Student: What is the target, and where does the binder sit on it?

Tutor: It is a bacterial protein containing a cupin type-2 domain. The binder, an 80-residue minibinder, lies against a patch of loops and neighboring strands, mainly through its third and fourth helices. Every structure and outcome here reflects a computed view of the interface, not a laboratory measurement.

Student: The target sequence is: MKDNIFSNTPSLITGEIFSELLKCRNVVIQKIVSSDKPDHIIYNQPQDEWVILLQGKATLQLENNIINLTSGDYLFIPANTCHQVTKTSTNPYCIWLAVHINPED

The starting binder is: LPEWQIMLAELYEEYKDQDEKVGAILREALASLRSPDFDPNEFIRMLDEAINSSGSLPDEFPERLMAIKERAIEQFNAQQ

Binder N77, in helix 4, hydrogen-bonds to the backbone of target H40 and I42 and rests against I42. What does N77Y do?

Tutor: The design scores below the start, which remains the current lead. The calculation finds no reliable placement for it. Asparagine's small amide suits exposed backbone, and a tyrosine ring probably cannot reproduce that geometry.

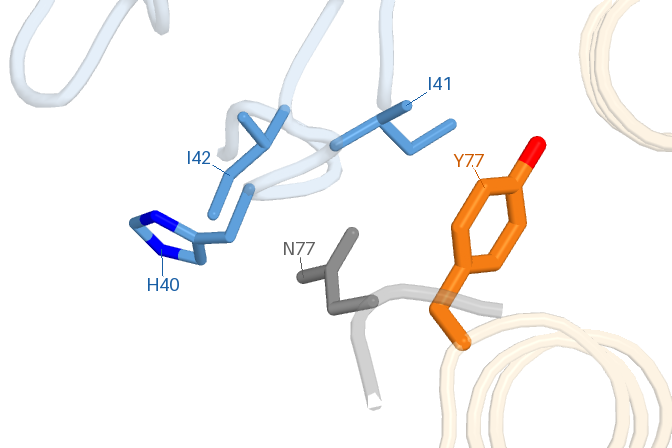
N77Y beside target H40, I41 and I42, with the old side chain gray, the new one orange and target residues blue. Only one of the repeated predictions is pictured each time, with dashes for its possible hydrogen bonds; the description keeps to bonds found in a majority of the models.

Student: Binder I44, in helix 3, lies against target D39. How does I44V fare?

Tutor: The modelled interface improves, and this becomes the current lead. V44 still touches target D39 and also meets I41. Valine is one carbon smaller but still branched and nonpolar, so it may let the helix settle more comfortably against this loop.

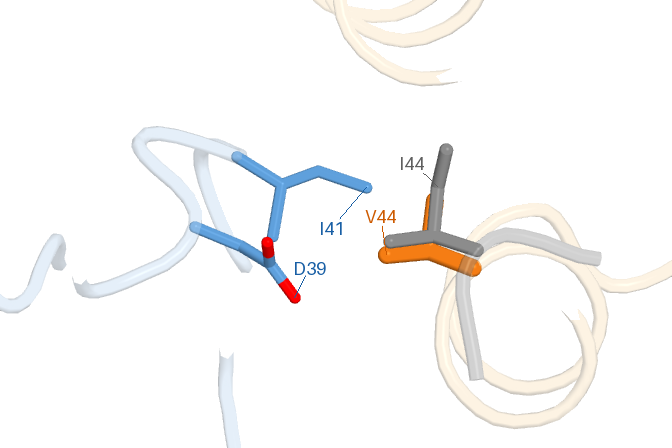
I44V with target D39 and I41.

Student: Next door, binder R45 leans on target F18. What about R45V?

Tutor: Predicted affinity decreases sharply, and the binder's position becomes uncertain. Arginine can lay its long chain and flat, charged tip against an aromatic ring, whereas valine is probably too short to reach. R45 stays.

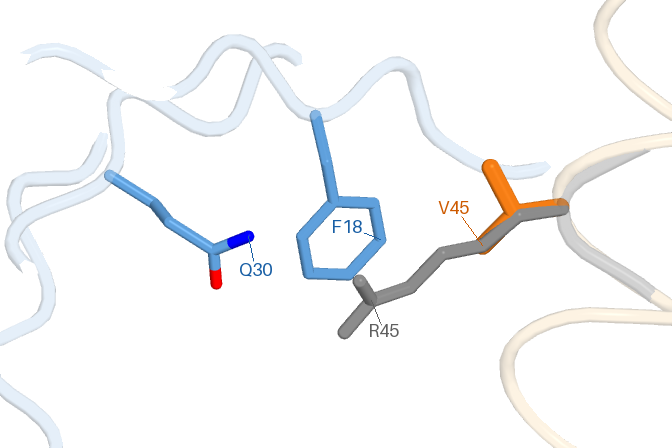
R45V, overlaid on the earlier design's pose, with target F18 and Q30.

Student: Binder I73, in helix 4, touches target D39 and I41. What happens with I73Y?

Tutor: It is strongly disfavored by the calculation, which settles on no convincing complex. A plausible reading is that the space against this target loop fits isoleucine but not a long, rigid aromatic side chain.

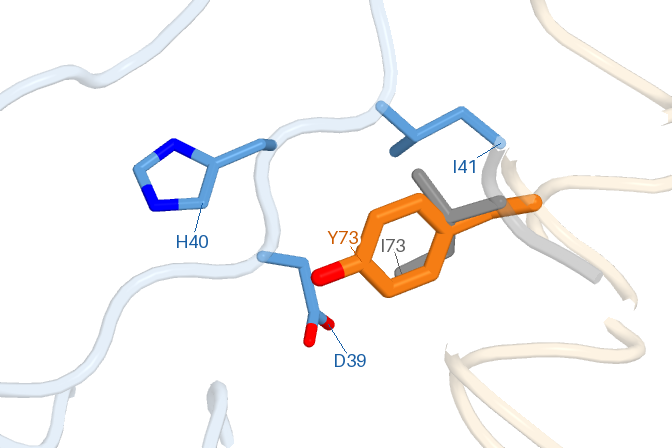
I73Y near target D39, H40 and I41.

Student: Binder N52, in helix 3, contacts target L12 and hydrogen-bonds to the backbone of I13 and T14. How does N52D compare?

Tutor: That design is expected to be a much weaker binder, with no dependable docking. The shape hardly changes, but aspartate lacks the amide NH2 that can donate hydrogen bonds. Losing that donor, or placing a charge against the loop, may be the cost.

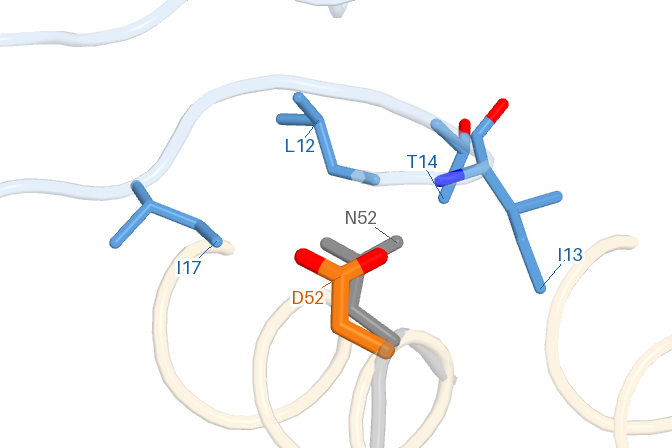
N52D, superposed on the earlier design's pose, with target L12, I13, T14 and I17.

Student: Back at binder N77, with its bonds to the backbone of target H40 and I42, what does N77W give?

Tutor: It scores far below the current lead. W77 touches target I41 and bonds to the I42 backbone, but the H40 bond is gone. Binder Q80 also loses its hold on target I42, and binder D48 is no longer close to target E16. The large ring seems to disturb the fit beyond its own position.

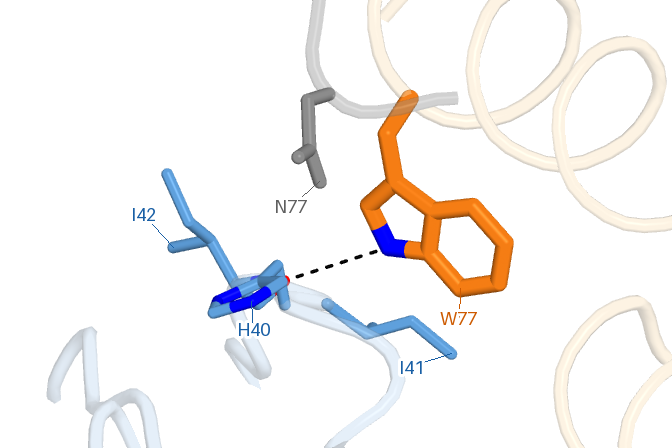
N77W with target H40, I41 and I42.

Student: In the current lead, binder D48 in helix 3 bonds to the backbone of target E16, close to the negative charges of E16 and D39. What is the effect of D48H?

Tutor: The modelled interface deteriorates severely, leaving no clear binding arrangement. Histidine removes a like charge, but the aspartate's compact shape and backbone hydrogen bond may matter more than any repulsion.

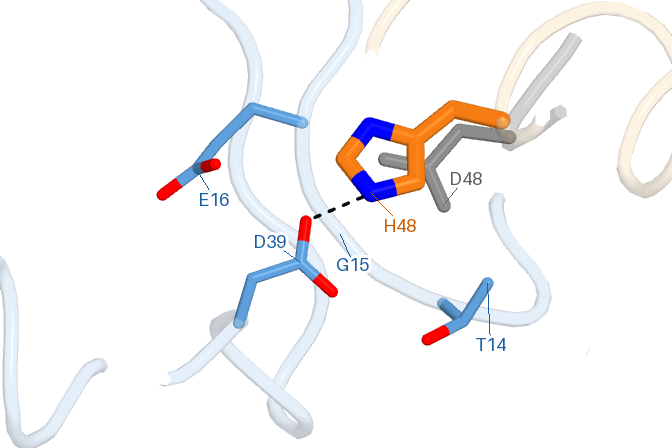
D48H among target T14, G15, E16 and D39.

Student: Binder M66, in helix 4, rests on target T14. And M66I?

Tutor: Predicted affinity increases, so the current lead now carries I44V and M66I. I66 touches the same T14, while binder N77 gains a contact with target I41. The stiffer, branched side chain may pack more steadily than methionine, though the contacts alone do not establish why.

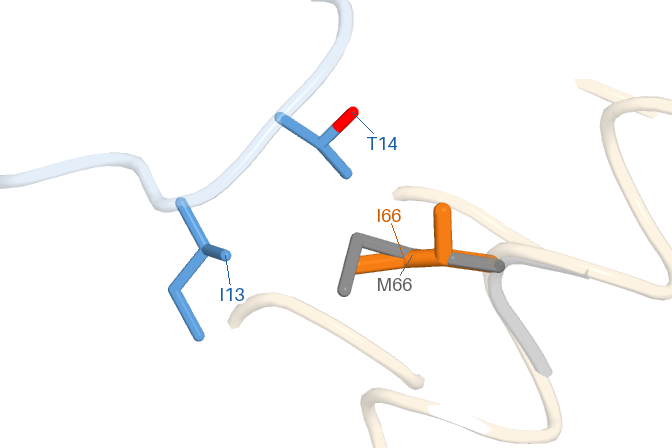
M66I next to target I13 and T14.

Student: Binder D48 now touches target G15 as well as bonding to the E16 backbone. With target E16 and D39 nearby, what does D48K do?

Tutor: The calculation heavily disfavors it and cannot place the binder with confidence. Lysine offers the complementary charge, yet it is long and cannot accept a hydrogen bond. Together with D48H, this suggests that local fit to the backbone outweighs charge matching here.

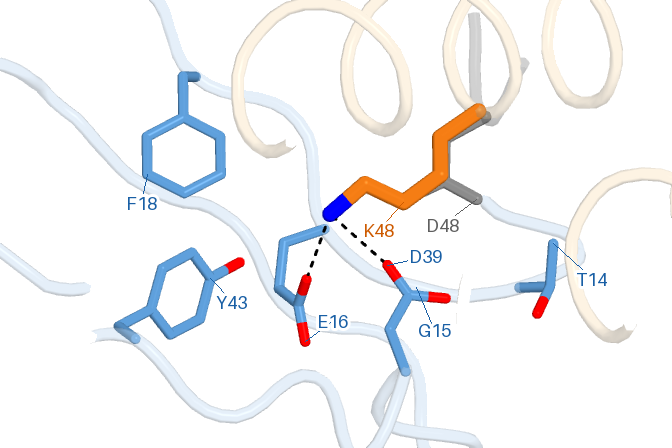
D48K with target T14, G15, E16, F18, D39 and Y43.

Student: Binder K69, in helix 4, hydrogen-bonds to target T14 and lies against D39, forming a salt bridge with it. What follows from K69T?

Tutor: A large decrease in predicted affinity. T69 makes no consistent contact with the target, and the binder shifts. Lysine links the two target loops, and threonine presumably lacks both the reach and the charge to do so.

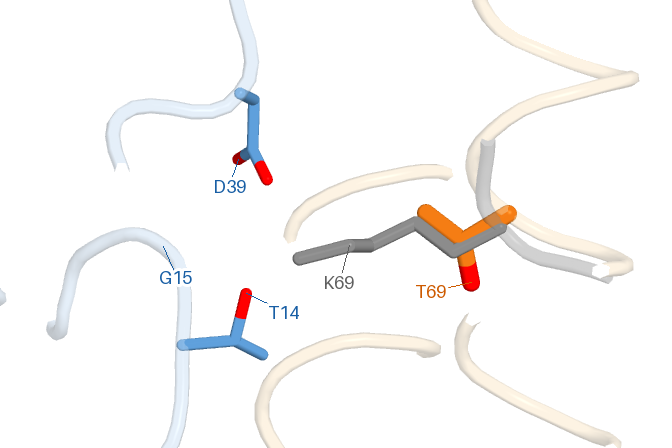
K69T with target T14, G15 and D39.

Student: What if binder I73, against target D39 and I41, takes the substitution I73R?

Tutor: The design scores well below the current lead and has no well-defined pose. Arginine could in principle pair with target D39, but binder K69 already does, and a long charged chain probably fits poorly where a compact nonpolar one sits.

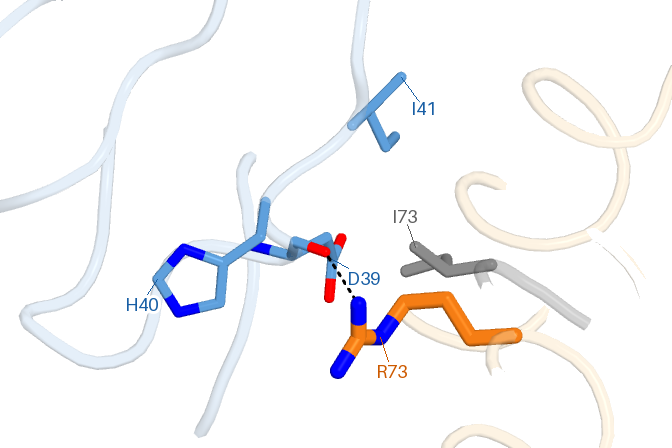
I73R beside target D39, H40 and I41.

Student: Suppose D48H and I73Y come together, replacing the binder's contacts with target G15 and E16 and with target D39 and I41, respectively?

Tutor: A far weaker binder is expected, and its placement is unresolved. Each substitution is strongly disfavored alone in an earlier lead, and nothing suggests that either compensates for the other.

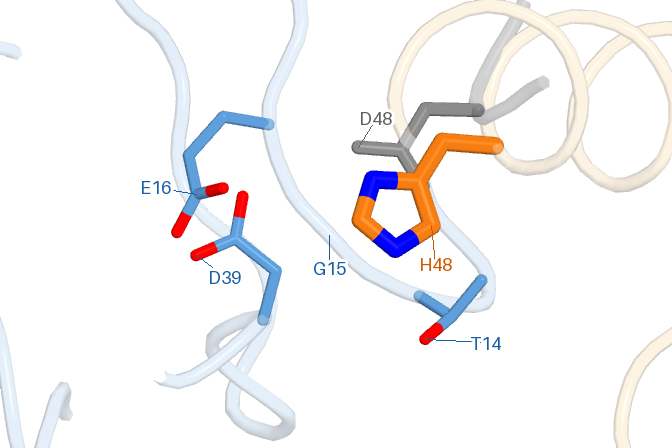
D48H, from the paired design, with target T14, G15, E16 and D39.

Student: How does I73W behave at that same binder position facing target D39 and I41?

Tutor: The modelled interface deteriorates greatly, with no trustworthy arrangement to inspect. Tyrosine, arginine and tryptophan differ in chemistry but are all larger than isoleucine, so limited room is the simplest inference.

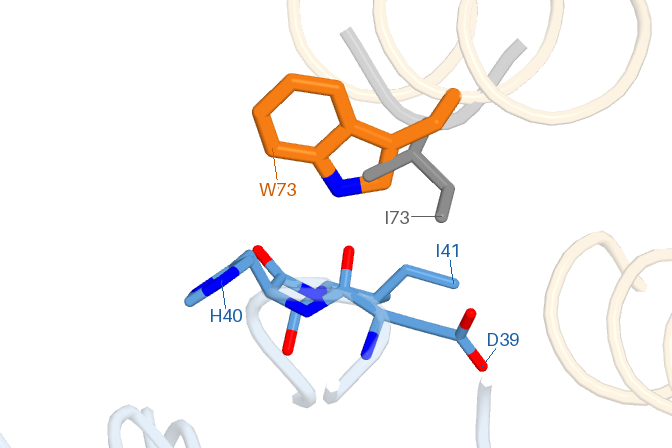
I73W near target D39, H40 and I41.

Student: Binder N77 currently touches target I41 and I42 and bonds to the H40 and I42 backbone. What about N77R?

Tutor: It is disfavored by a wide margin in the calculation. R77 keeps only the bond to target H40, and binder Q80 stops packing against target I42. Arginine has hydrogen-bond donors but, like the aromatics, apparently cannot stand in for a short amide that both donates and accepts.

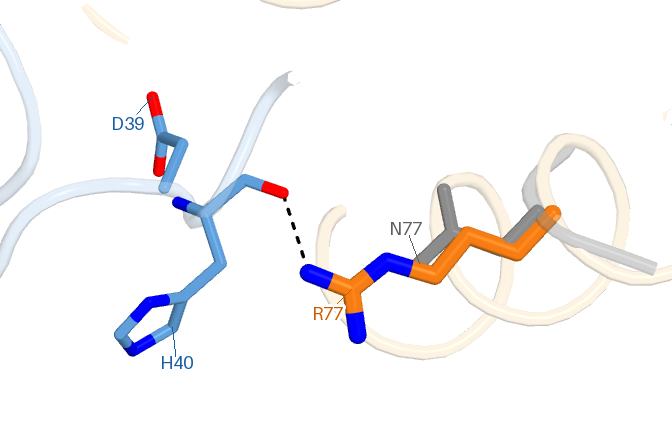
N77R with target D39 and H40, the earlier binder overlaid on the new pose.

Student: Binder V44 touches just target D39 in the current lead. Where does V44H land?

Tutor: It scores far below that lead. H44 meets target I41 but loses D39. Since valine is favored over both isoleucine and histidine, this spot likely suits a small nonpolar side chain.

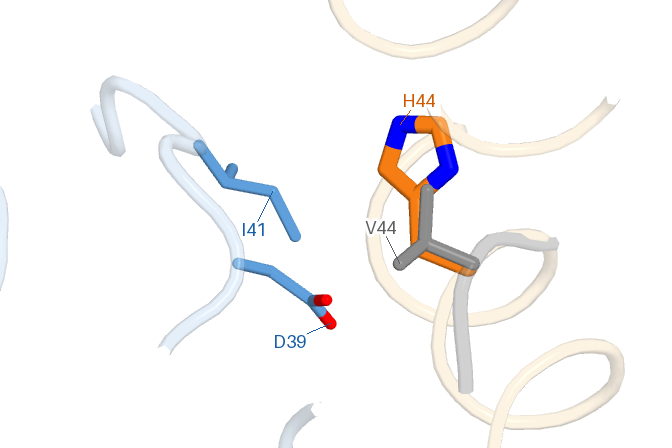
V44H with target D39 and I41.

Student: Binder N41, in helix 3, rests against target Y43. Binder Q80, in the terminal loop, touches target I42 and bonds to its backbone. What do N41V and Q80L do together?

Tutor: The design is expected to be a stronger binder and becomes the current lead. V41 keeps the contact with target Y43, L80 lies against target I42 without the hydrogen bond, and binder V44 regains target I41. Nonpolar side chains plausibly suit these aromatic and aliphatic partners, but neither substitution can be credited separately.

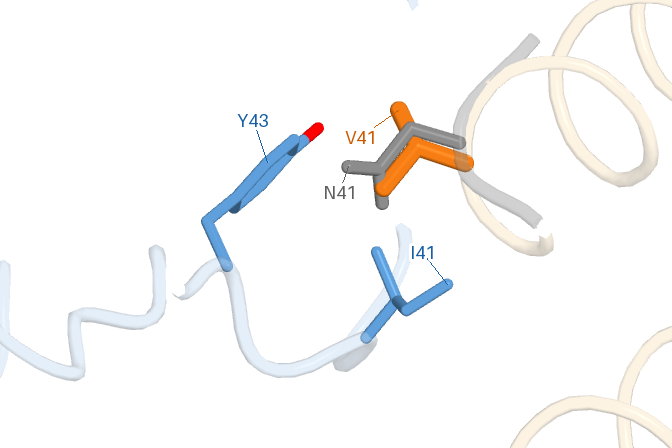
N41V, from the paired design, with target I41 and Y43.

Student: Which design is best overall?

Tutor: That one, combining N41V, I44V, M66I and Q80L. It scores far above the start, and its interface is predicted with confidence. Its sequence is: LPEWQIMLAELYEEYKDQDEKVGAILREALASLRSPDFDPVEFVRMLDEAINSSGSLPDEFPERLIAIKERAIEQFNAQL

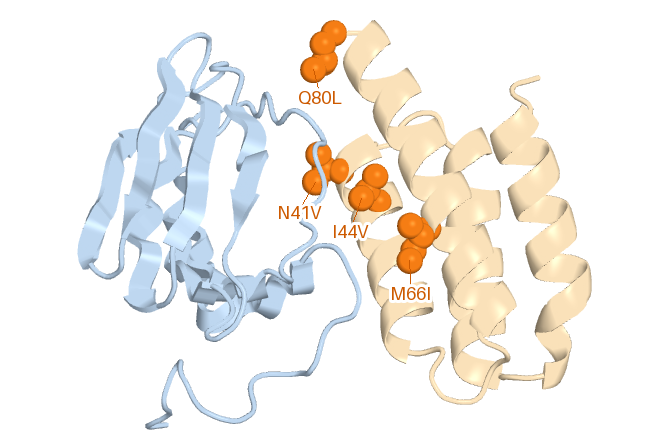
The final complex, with the target pale blue, the binder pale orange and side chains that differ from the start as orange spheres.

Student: So what does this target want from a binder?

Tutor: The predictions favor short polar side chains that hydrogen-bond to its exposed backbone: binder N52 to target I13 and T14, binder D48 to target E16, and binder N77 to target H40 and I42. They favor long side chains where reach seems to count, with binder K69 spanning target T14 and D39, and binder R45 lying on target F18.

Around these, they favor branched nonpolar packing: binder V44 and I73 against target D39 and I41, and binder I66 against target T14. Binder V41 and L80, on target Y43 and I42, are favored as a pair. Binder I51 also touches target I13 and T14, though no substitution probes it.

The calculations argue against bulkier residues at binder positions 44, 73 and 77, against shortening R45 or K69, and against turning the N52 amide into an acid. They also disfavor giving up D48 for a seemingly better charge match, so check what a residue offers the target's backbone before judging it by its charge.